A tryptophan on one of the target's helices was the landmark of this site, offering its broad ring to the binder beside a pocket lined with aromatic side chains and arginines. The target was a NIPSNAP family containing protein from Micromonospora, and the binder was a helical minibinder of 79 residues. All structures, and all gains, losses or ties in binding, were computed rather than measured.

Target sequence: MRTVQIRTYSVRKGRLDEWVQAWRTLVVPLRREFGFEVHGSWVDRERDAHVWVISYDGDQSFEEANAAYWASPQRKQLGLDPGEFLVGEEVRTVEQVL

Starting binder: MEELVEKYKAMSEAELEEVLKEVAPAYKRARRRAEREGAKGEVGEEYSRLSLLKEAMYLAAKEAGLDKNSLVWKYFFPI

Folding the sequences together gives this model.
């Protein structure tokens, strides 16, 4: 069963481009290594927001796969401190209709 | 702040995770409400209180090493 999440991050003023480049370079490849699909990513420059869509469609639940990702040495050693960039986040689990 | 940081530093990972499971959703709800209604009165006080807890846990985890740091990030910065 495929679980899809829309993730929206509020980024510290002036840090949006730096955040997106770090996320694209560091987070995306590791998410993919752990079996996640990354479907797209957008920015809303007026609000300093970064939006992306992630899914998982493997033998495990999304929650189990996500737990494995967060427990991994690679994630712990990623070197990206999200607290330096992000001031908020919202995660919505959604159903795909198109 | 310093007392809160020391409190959270002294917790095991399991204890910290139980606090995070309660505090992180409460913080997010308070933040959303403050954004919708403005950060004044009780709305502002609740958001300020939970923001202090979030900051203390973040600082405590940052000093405690990769495992606790990753745990706090999982709940407050799920990337």
């Amino acid at each position: 069963m495929r679980t899809v999440q829309i993730r929206t991050y509020s980024v510290r003023k002036g840090r949006l481009d730096e955040w997106v480049q770090a996320w694209r370079t560091l987070v995306v490849p590791l998410r993919r290594e752990f079996g996640f699909e990354v479907h797209g990513s957008w920015v809303d420059r007026e609000r300093d927001a970064h939006v992306w869509v992630i899914s998982y469609d493997g033998d495990q639940s999304f929650e189990e796969a996500n737990a494995a990702y967060w427990a991994s040495p690679q994630r712990k050693q990623l070197g990206l401190d999200p607290g330096e960039f992000l001031v908020g986040e919202e995660v919505r689990t959604v159903e795909q209709v198109l | 702040m310093e007392e809160l940081v020391e409190k959270y530093k002294a917790m095991s990972e399991a204890e910290l995770e139980e606090v995070l499971k309660e505090v992180a959703p409460a913080y997010k709800r308070a933040r959303r409400r403050a954004e919708r209604e403005g950060a004044k009165g009780e709305v502002g006080e609740e958001y300020s209180r939970l923001s202090l807890l979030k900051e203390a846990m973040y600082l405590a985890a940052k000093e405690a090493g990769l495992d606790k740091n990753s745990l706090v990030w999982k709940y407050f910065f799920p990337i």

At the start, the binder's fourth helix lay against that tryptophan, target Trp70, and its C-terminal tail reached into the pocket around target Tyr9 and Trp19. Each design was made from the best one so far, the incumbent, and compared with it.

Design 1, Leu66→His in the binder's fourth helix, was predicted to be tolerated, and the starting design stayed the incumbent. Leucine had rested against target Lys76, whereas histidine only grazed Lys76 and Gln77. Loosening this contact apparently cost little.

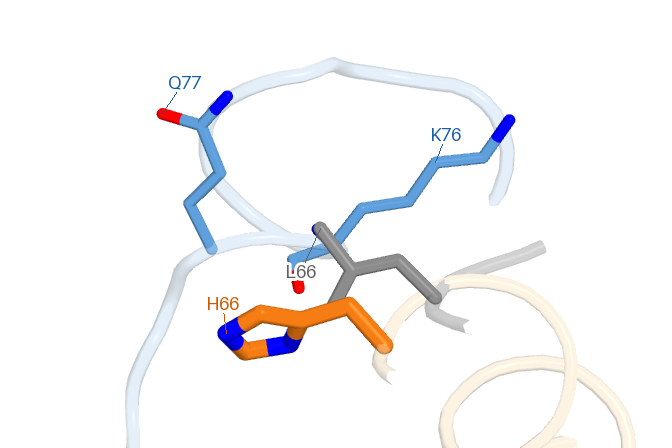
Binder Leu66→His beside target Lys76 and Gln77, with the old side chain in gray, the new one in orange and target residues in blue. In every panel, a dashed line is a polar contact in that particular model; some don't hold up in repeat predictions, and the text doesn't count them.

Design 2 made Arg31→Asn in the binder's second helix, and predicted affinity stayed about level, so it was not kept. Arginine had lain against target Gly88, while the shorter asparagine found no lasting partner. In this background, that packing seemed dispensable.

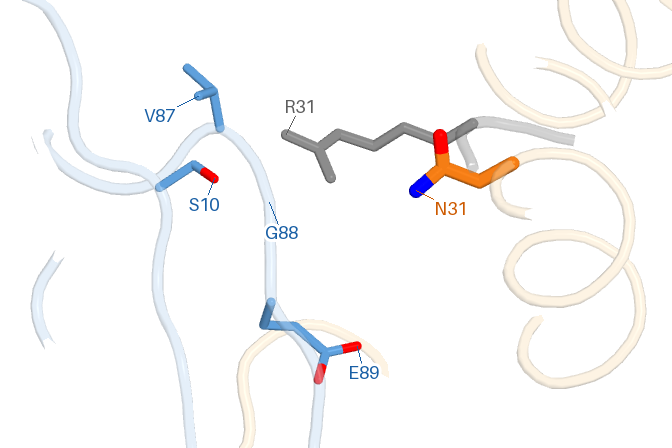
Binder Arg31→Asn with target Ser10, Val87, Gly88 and Glu89.

Design 3, Tyr75→Thr in the fourth helix, left predicted binding essentially unchanged and was set aside. Neither side chain made a steady contact with the target, which probably explains why removing a whole aromatic ring mattered so little.

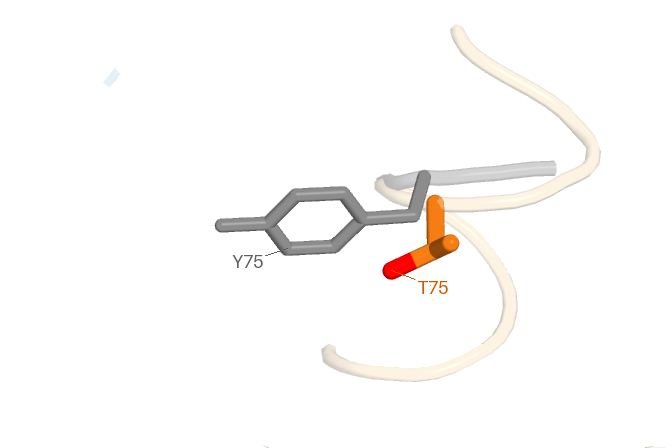
Binder Tyr75→Thr, with no target residue near enough to draw.

Design 4 carried Ile79→Phe at the binder's C-terminus and was predicted to bind about as well as the incumbent, which stayed. Isoleucine had sat among target Tyr9, Trp19, Arg75 and Pro82, with its backbone hydrogen-bonded to target Arg31 and Tyr69. Phenylalanine also reached target Val27, Trp70 and Leu80, but the bond to target Arg31 disappeared. The extra burial may have been offset by poorer backbone placement.

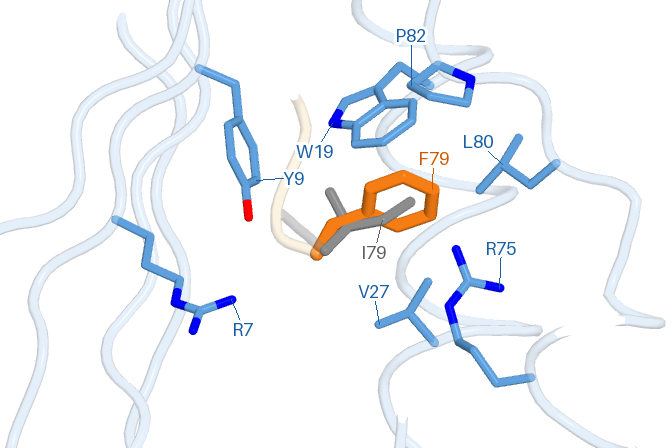
Binder Ile79→Phe among target Arg7, Tyr9, Trp19, Val27, Arg75, Leu80 and Pro82.

Design 5, Phe77→Thr in the tail, was predicted to impair binding and was dropped. The phenyl ring had covered target Pro82, Gly83 and Leu86. With threonine the binder could not be placed reliably, so there were no new contacts to interpret. A small polar side chain was presumably a poor cover for this nonpolar patch.

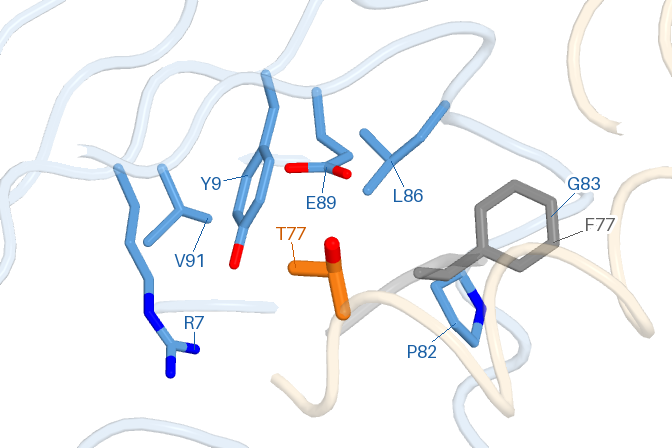
Binder Phe77→Thr with target Arg7, Tyr9, Pro82, Gly83, Leu86, Glu89 and Val91.

Design 6, Trp73→Gln in the fourth helix, was predicted to improve binding and became the incumbent. The binder's tryptophan had pressed against target Trp70, Leu80, Asp81 and Pro82. Glutamine retained the Trp70 and Pro82 contacts and added a hydrogen bond to target Arg75, while binder Tyr58 gained one to the backbone of target Gly83. An amide oxygen can accept a hydrogen bond from arginine, so the slimmer, polar side chain may have suited this partly charged surface better than an indole did.

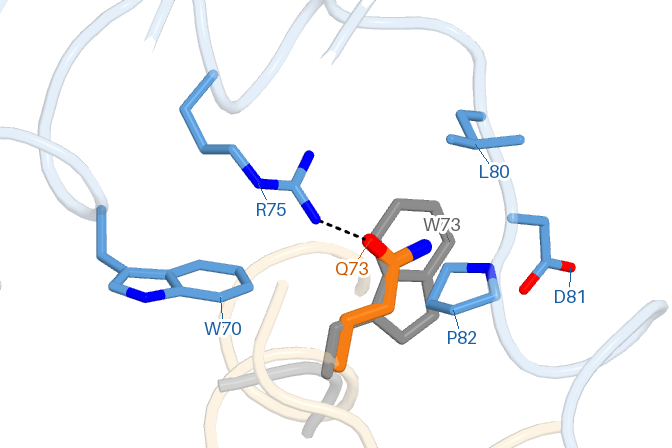
Binder Trp73→Gln with target Trp70, Arg75, Leu80, Asp81 and Pro82.

Design 7 introduced Lys74→Tyr in the same helix, with no appreciable change in predicted affinity, and lysine was retained. Both residues leaned on target Trp70. The hydrocarbon stem of lysine apparently served that ring about as well as an aromatic partner.

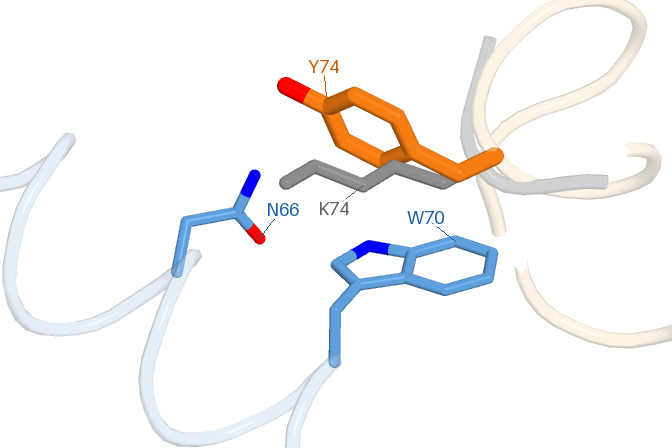
Binder Lys74→Tyr beside target Asn66 and Trp70.

Design 8 combined Arg31→Tyr, Lys62→Asn, Lys74→Ile and Ile79→Phe in the binder, and it was a far poorer predicted binder, so none was carried forward. In the incumbent, binder Arg31 had touched target Gly88 and hydrogen-bonded to the backbone of target Glu89. Binder Lys62 had formed a salt bridge with target Asp81, Lys74 had met target Trp70, and Ile79 had occupied the pocket. The variant gave no trustworthy model of the complex. Phe79 alone had been tolerated in the starting design, but the damage here could not be assigned to any one substitution.

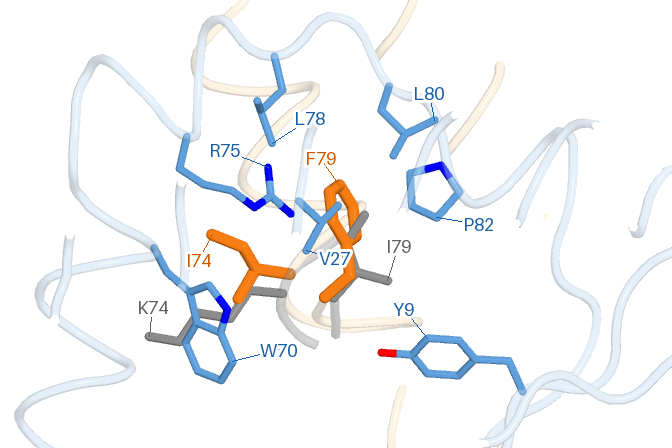
Binder Ile79→Phe and Lys74→Ile with target Tyr9, Val27, Trp70, Arg75, Leu78, Leu80 and Pro82.

With design 9, Leu66→Ile, predicted affinity rose, and Ile66 joined Gln73 in the incumbent. Leucine had rested on target Lys76, while isoleucine only brushed Lys76 and Gln77. Histidine had done the same without benefit, so the local contacts did not explain the gain. Elsewhere, binder Arg31 acquired a salt bridge with target Glu89, and binder Tyr58 lost its bond to target Gly83. A small shift in how the binder sat may have been responsible.

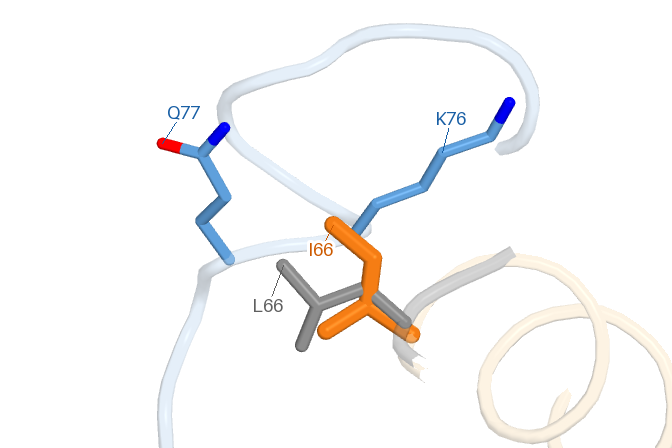
Binder Leu66→Ile beside target Lys76 and Gln77.

Design 10, Lys62→Tyr in the third helix, was predicted to be severely damaging and was discarded. The lysine's salt bridge with target Asp81 gave way to a glancing contact. The bridge from binder Arg31 to target Glu89 also vanished, although binder Lys28 gained packing against Glu89 and binder Tyr58 recovered its bond to target Gly83. The likeliest reading was that the target's acidic patch at Asp81 and Glu84 needed a positive partner.

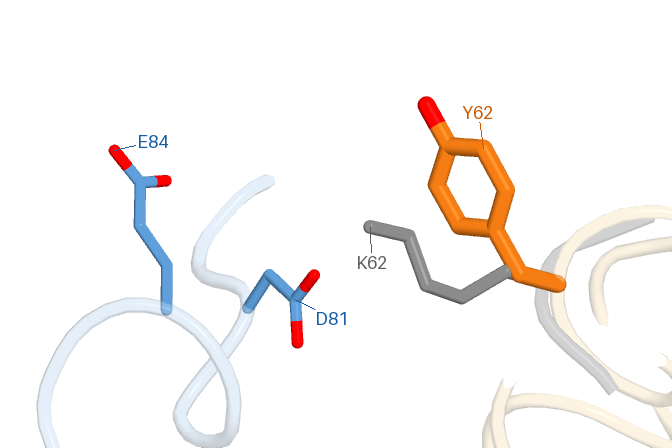
Binder Lys62→Tyr facing target Asp81 and Glu84.

Design 11 made Phe76→Tyr in the fourth helix and was predicted to bind worse, so phenylalanine stayed. Either ring only skimmed target Glu89, leaving no clear local explanation. Binder Phe77 gained contacts with target Val87 and Gly88, but binder Arg31 lost its salt bridge with Glu89, and binder Tyr58 no longer lay against target Asp81. The added hydroxyl may have acted indirectly by nudging its neighbors.

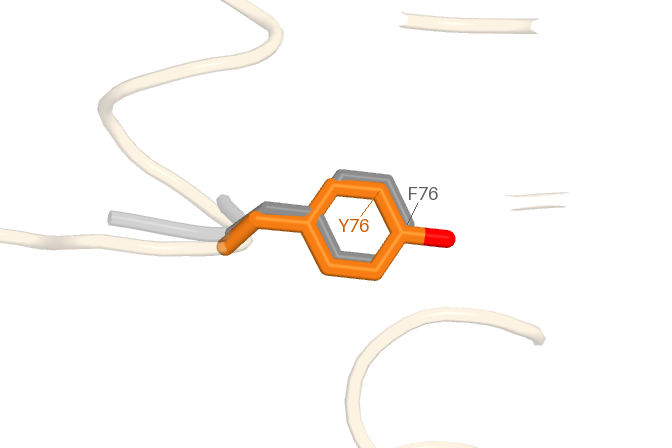
Binder Phe76→Tyr, with no target residue within drawing range.

Design 12, Phe77→Tyr, was a poorer predicted binder and was not kept. Tyrosine preserved the contacts with target Pro82 and Gly83 and also reached Leu86. Binder Lys28 and Tyr58 gained interactions too, so lost contacts could not account for the result. One possibility was the cost of stripping water from a hydroxyl beside a nonpolar surface, which would also fit the outcome for threonine here.

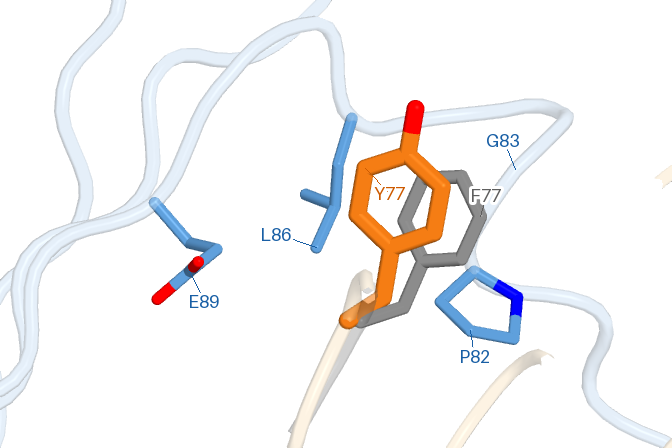
Binder Phe77→Tyr with target Pro82, Gly83, Leu86 and Glu89.

In design 13, Pro78→Gln in the tail, predicted affinity fell, and the incumbent stood. The backbone still hydrogen-bonded to target Arg7 and Tyr9, while the side chain moved from target Glu89 to Val91. New contacts appeared, including a backbone bond from binder Phe77 to target Tyr9, but binder Ile79 lost its backbone bond to target Arg31. Proline restricts backbone rotation, and it probably helped hold the tail in a shape that fitted the pocket.

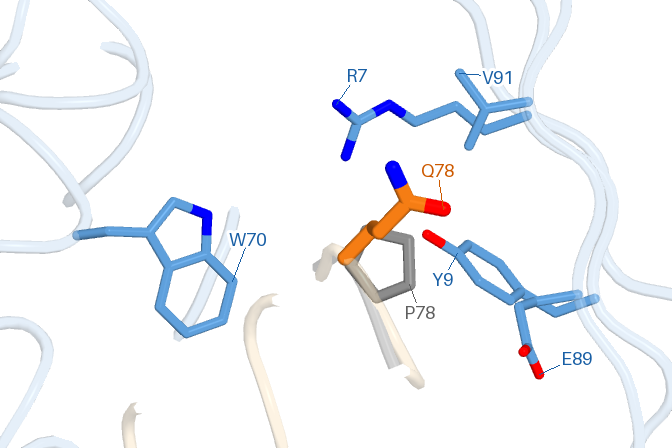
Binder Pro78→Gln with target Arg7, Tyr9, Trp70, Glu89 and Val91.

Design 14 repeated the binder substitution Arg31→Asn, which this time was predicted to impair binding and was rejected. In this incumbent, the arginine engaged target Glu89 through both a salt bridge and a hydrogen bond to its backbone. Asparagine merely brushed target Val87 and Gly88, and the return of binder Tyr58's bond to target Gly83 did not compensate. The arginine seemingly had more to lose than in design 2, a reminder that tolerance depends on the background.

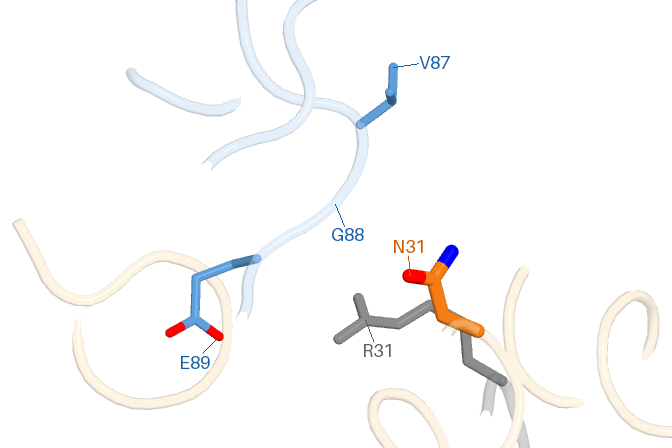
Binder Arg31→Asn beside target Val87, Gly88 and Glu89.

Design 15, Ile79→Thr, was predicted to be advantageous and took over as the incumbent. Threonine gave up contact with target Val27 and Leu80, but stayed against Tyr9, Trp19 and Pro82 and kept the backbone bonds to target Arg31 and Tyr69. It also hydrogen-bonded to target Arg75, which binder Gln73 released. Elsewhere, binder Ser70 bonded to the backbone of target Trp70, binder Lys28 and Ile66 settled against target Glu89 and Lys76 respectively, and binder Arg31 lost its salt bridge. Threonine is branched like isoleucine but carries a hydroxyl, which plausibly served this partly polar pocket better than phenylalanine's added bulk had.

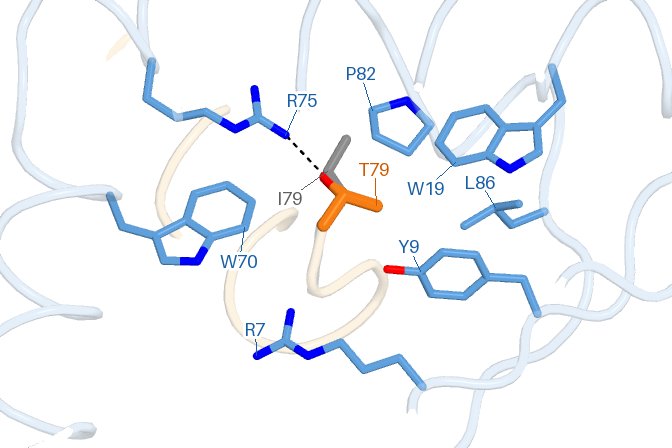
Binder Ile79→Thr among target Arg7, Tyr9, Trp19, Trp70, Arg75, Pro82 and Leu86.

Design 16 combined Glu35→Leu in the second helix with Ser48→Ala, Leu59→Ala and Ala61→Gly in the third, and it was predicted to bind better, so all four were kept. None of these positions had a steady target contact before or after. Binder Tyr27 gained a hydrogen bond to the backbone of target Val87, and binder Lys28 shifted its packing from target Glu89 to Glu90. The helices may have settled differently against each other, though no single substitution could be credited.

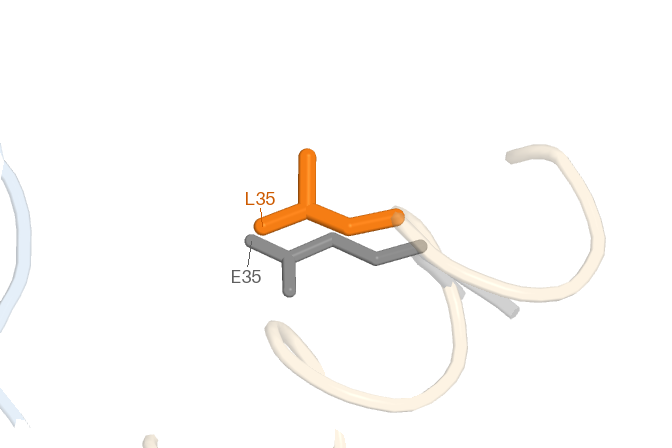
Binder Glu35→Leu, with no target residue close enough to show.

Design 16 was the best overall and was predicted to bind far better than the start, with a confidently modelled interface. It carried Glu35→Leu, Ser48→Ala, Leu59→Ala, Ala61→Gly, Leu66→Ile, Trp73→Gln and Ile79→Thr.

Final binder: MEELVEKYKAMSEAELEEVLKEVAPAYKRARRRALREGAKGEVGEEYARLSLLKEAMYAAGKEAGIDKNSLVQKYFFPT

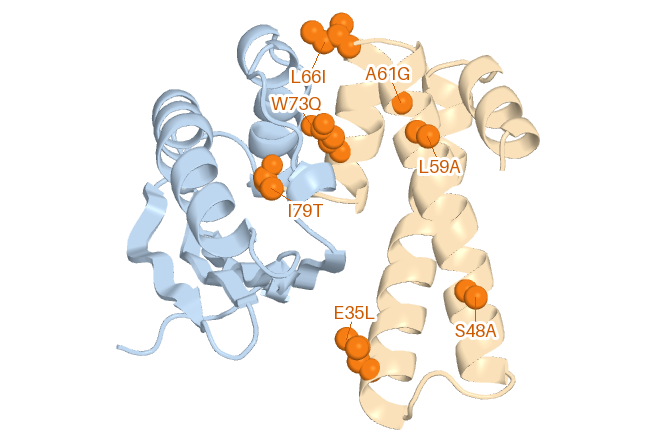
The whole final complex, with the target in pale blue, the binder in pale orange and side chains that differ from the start as orange spheres.

Taken together, the predictions favored a binder ending in a closely fitted tail. That meant phenylalanine at position 77 over target Pro82, Gly83 and Leu86, and proline at 78 presenting its backbone to target Arg7 and Tyr9. At 79 they favored a small, branched, hydroxyl-bearing residue that could reach target Arg75 while its backbone held target Arg31 and Tyr69. Beside target Trp70, glutamine was preferred to tryptophan at binder position 73, and either lysine or tyrosine served at 74. Isoleucine was preferred at 66, near target Lys76.

The predictions also favored positive charge opposite the target's acidic residues. In the final model, binder Lys62 paired with target Asp81 and Glu84, supported by hydrogen bonds from binder Tyr58, while binder Lys28 and Arg32 paired with target Glu89 and Glu90 respectively. Binder Arg31 used its long reach to bond with target Ser10 and the backbone of Val87. The binder changes to avoid, by these predictions, were trading the charge at 62 for a neutral ring, putting a hydroxyl-bearing residue at 76 or 77, loosening the tail at 78, and shortening Arg31 once it had polar partners on the target.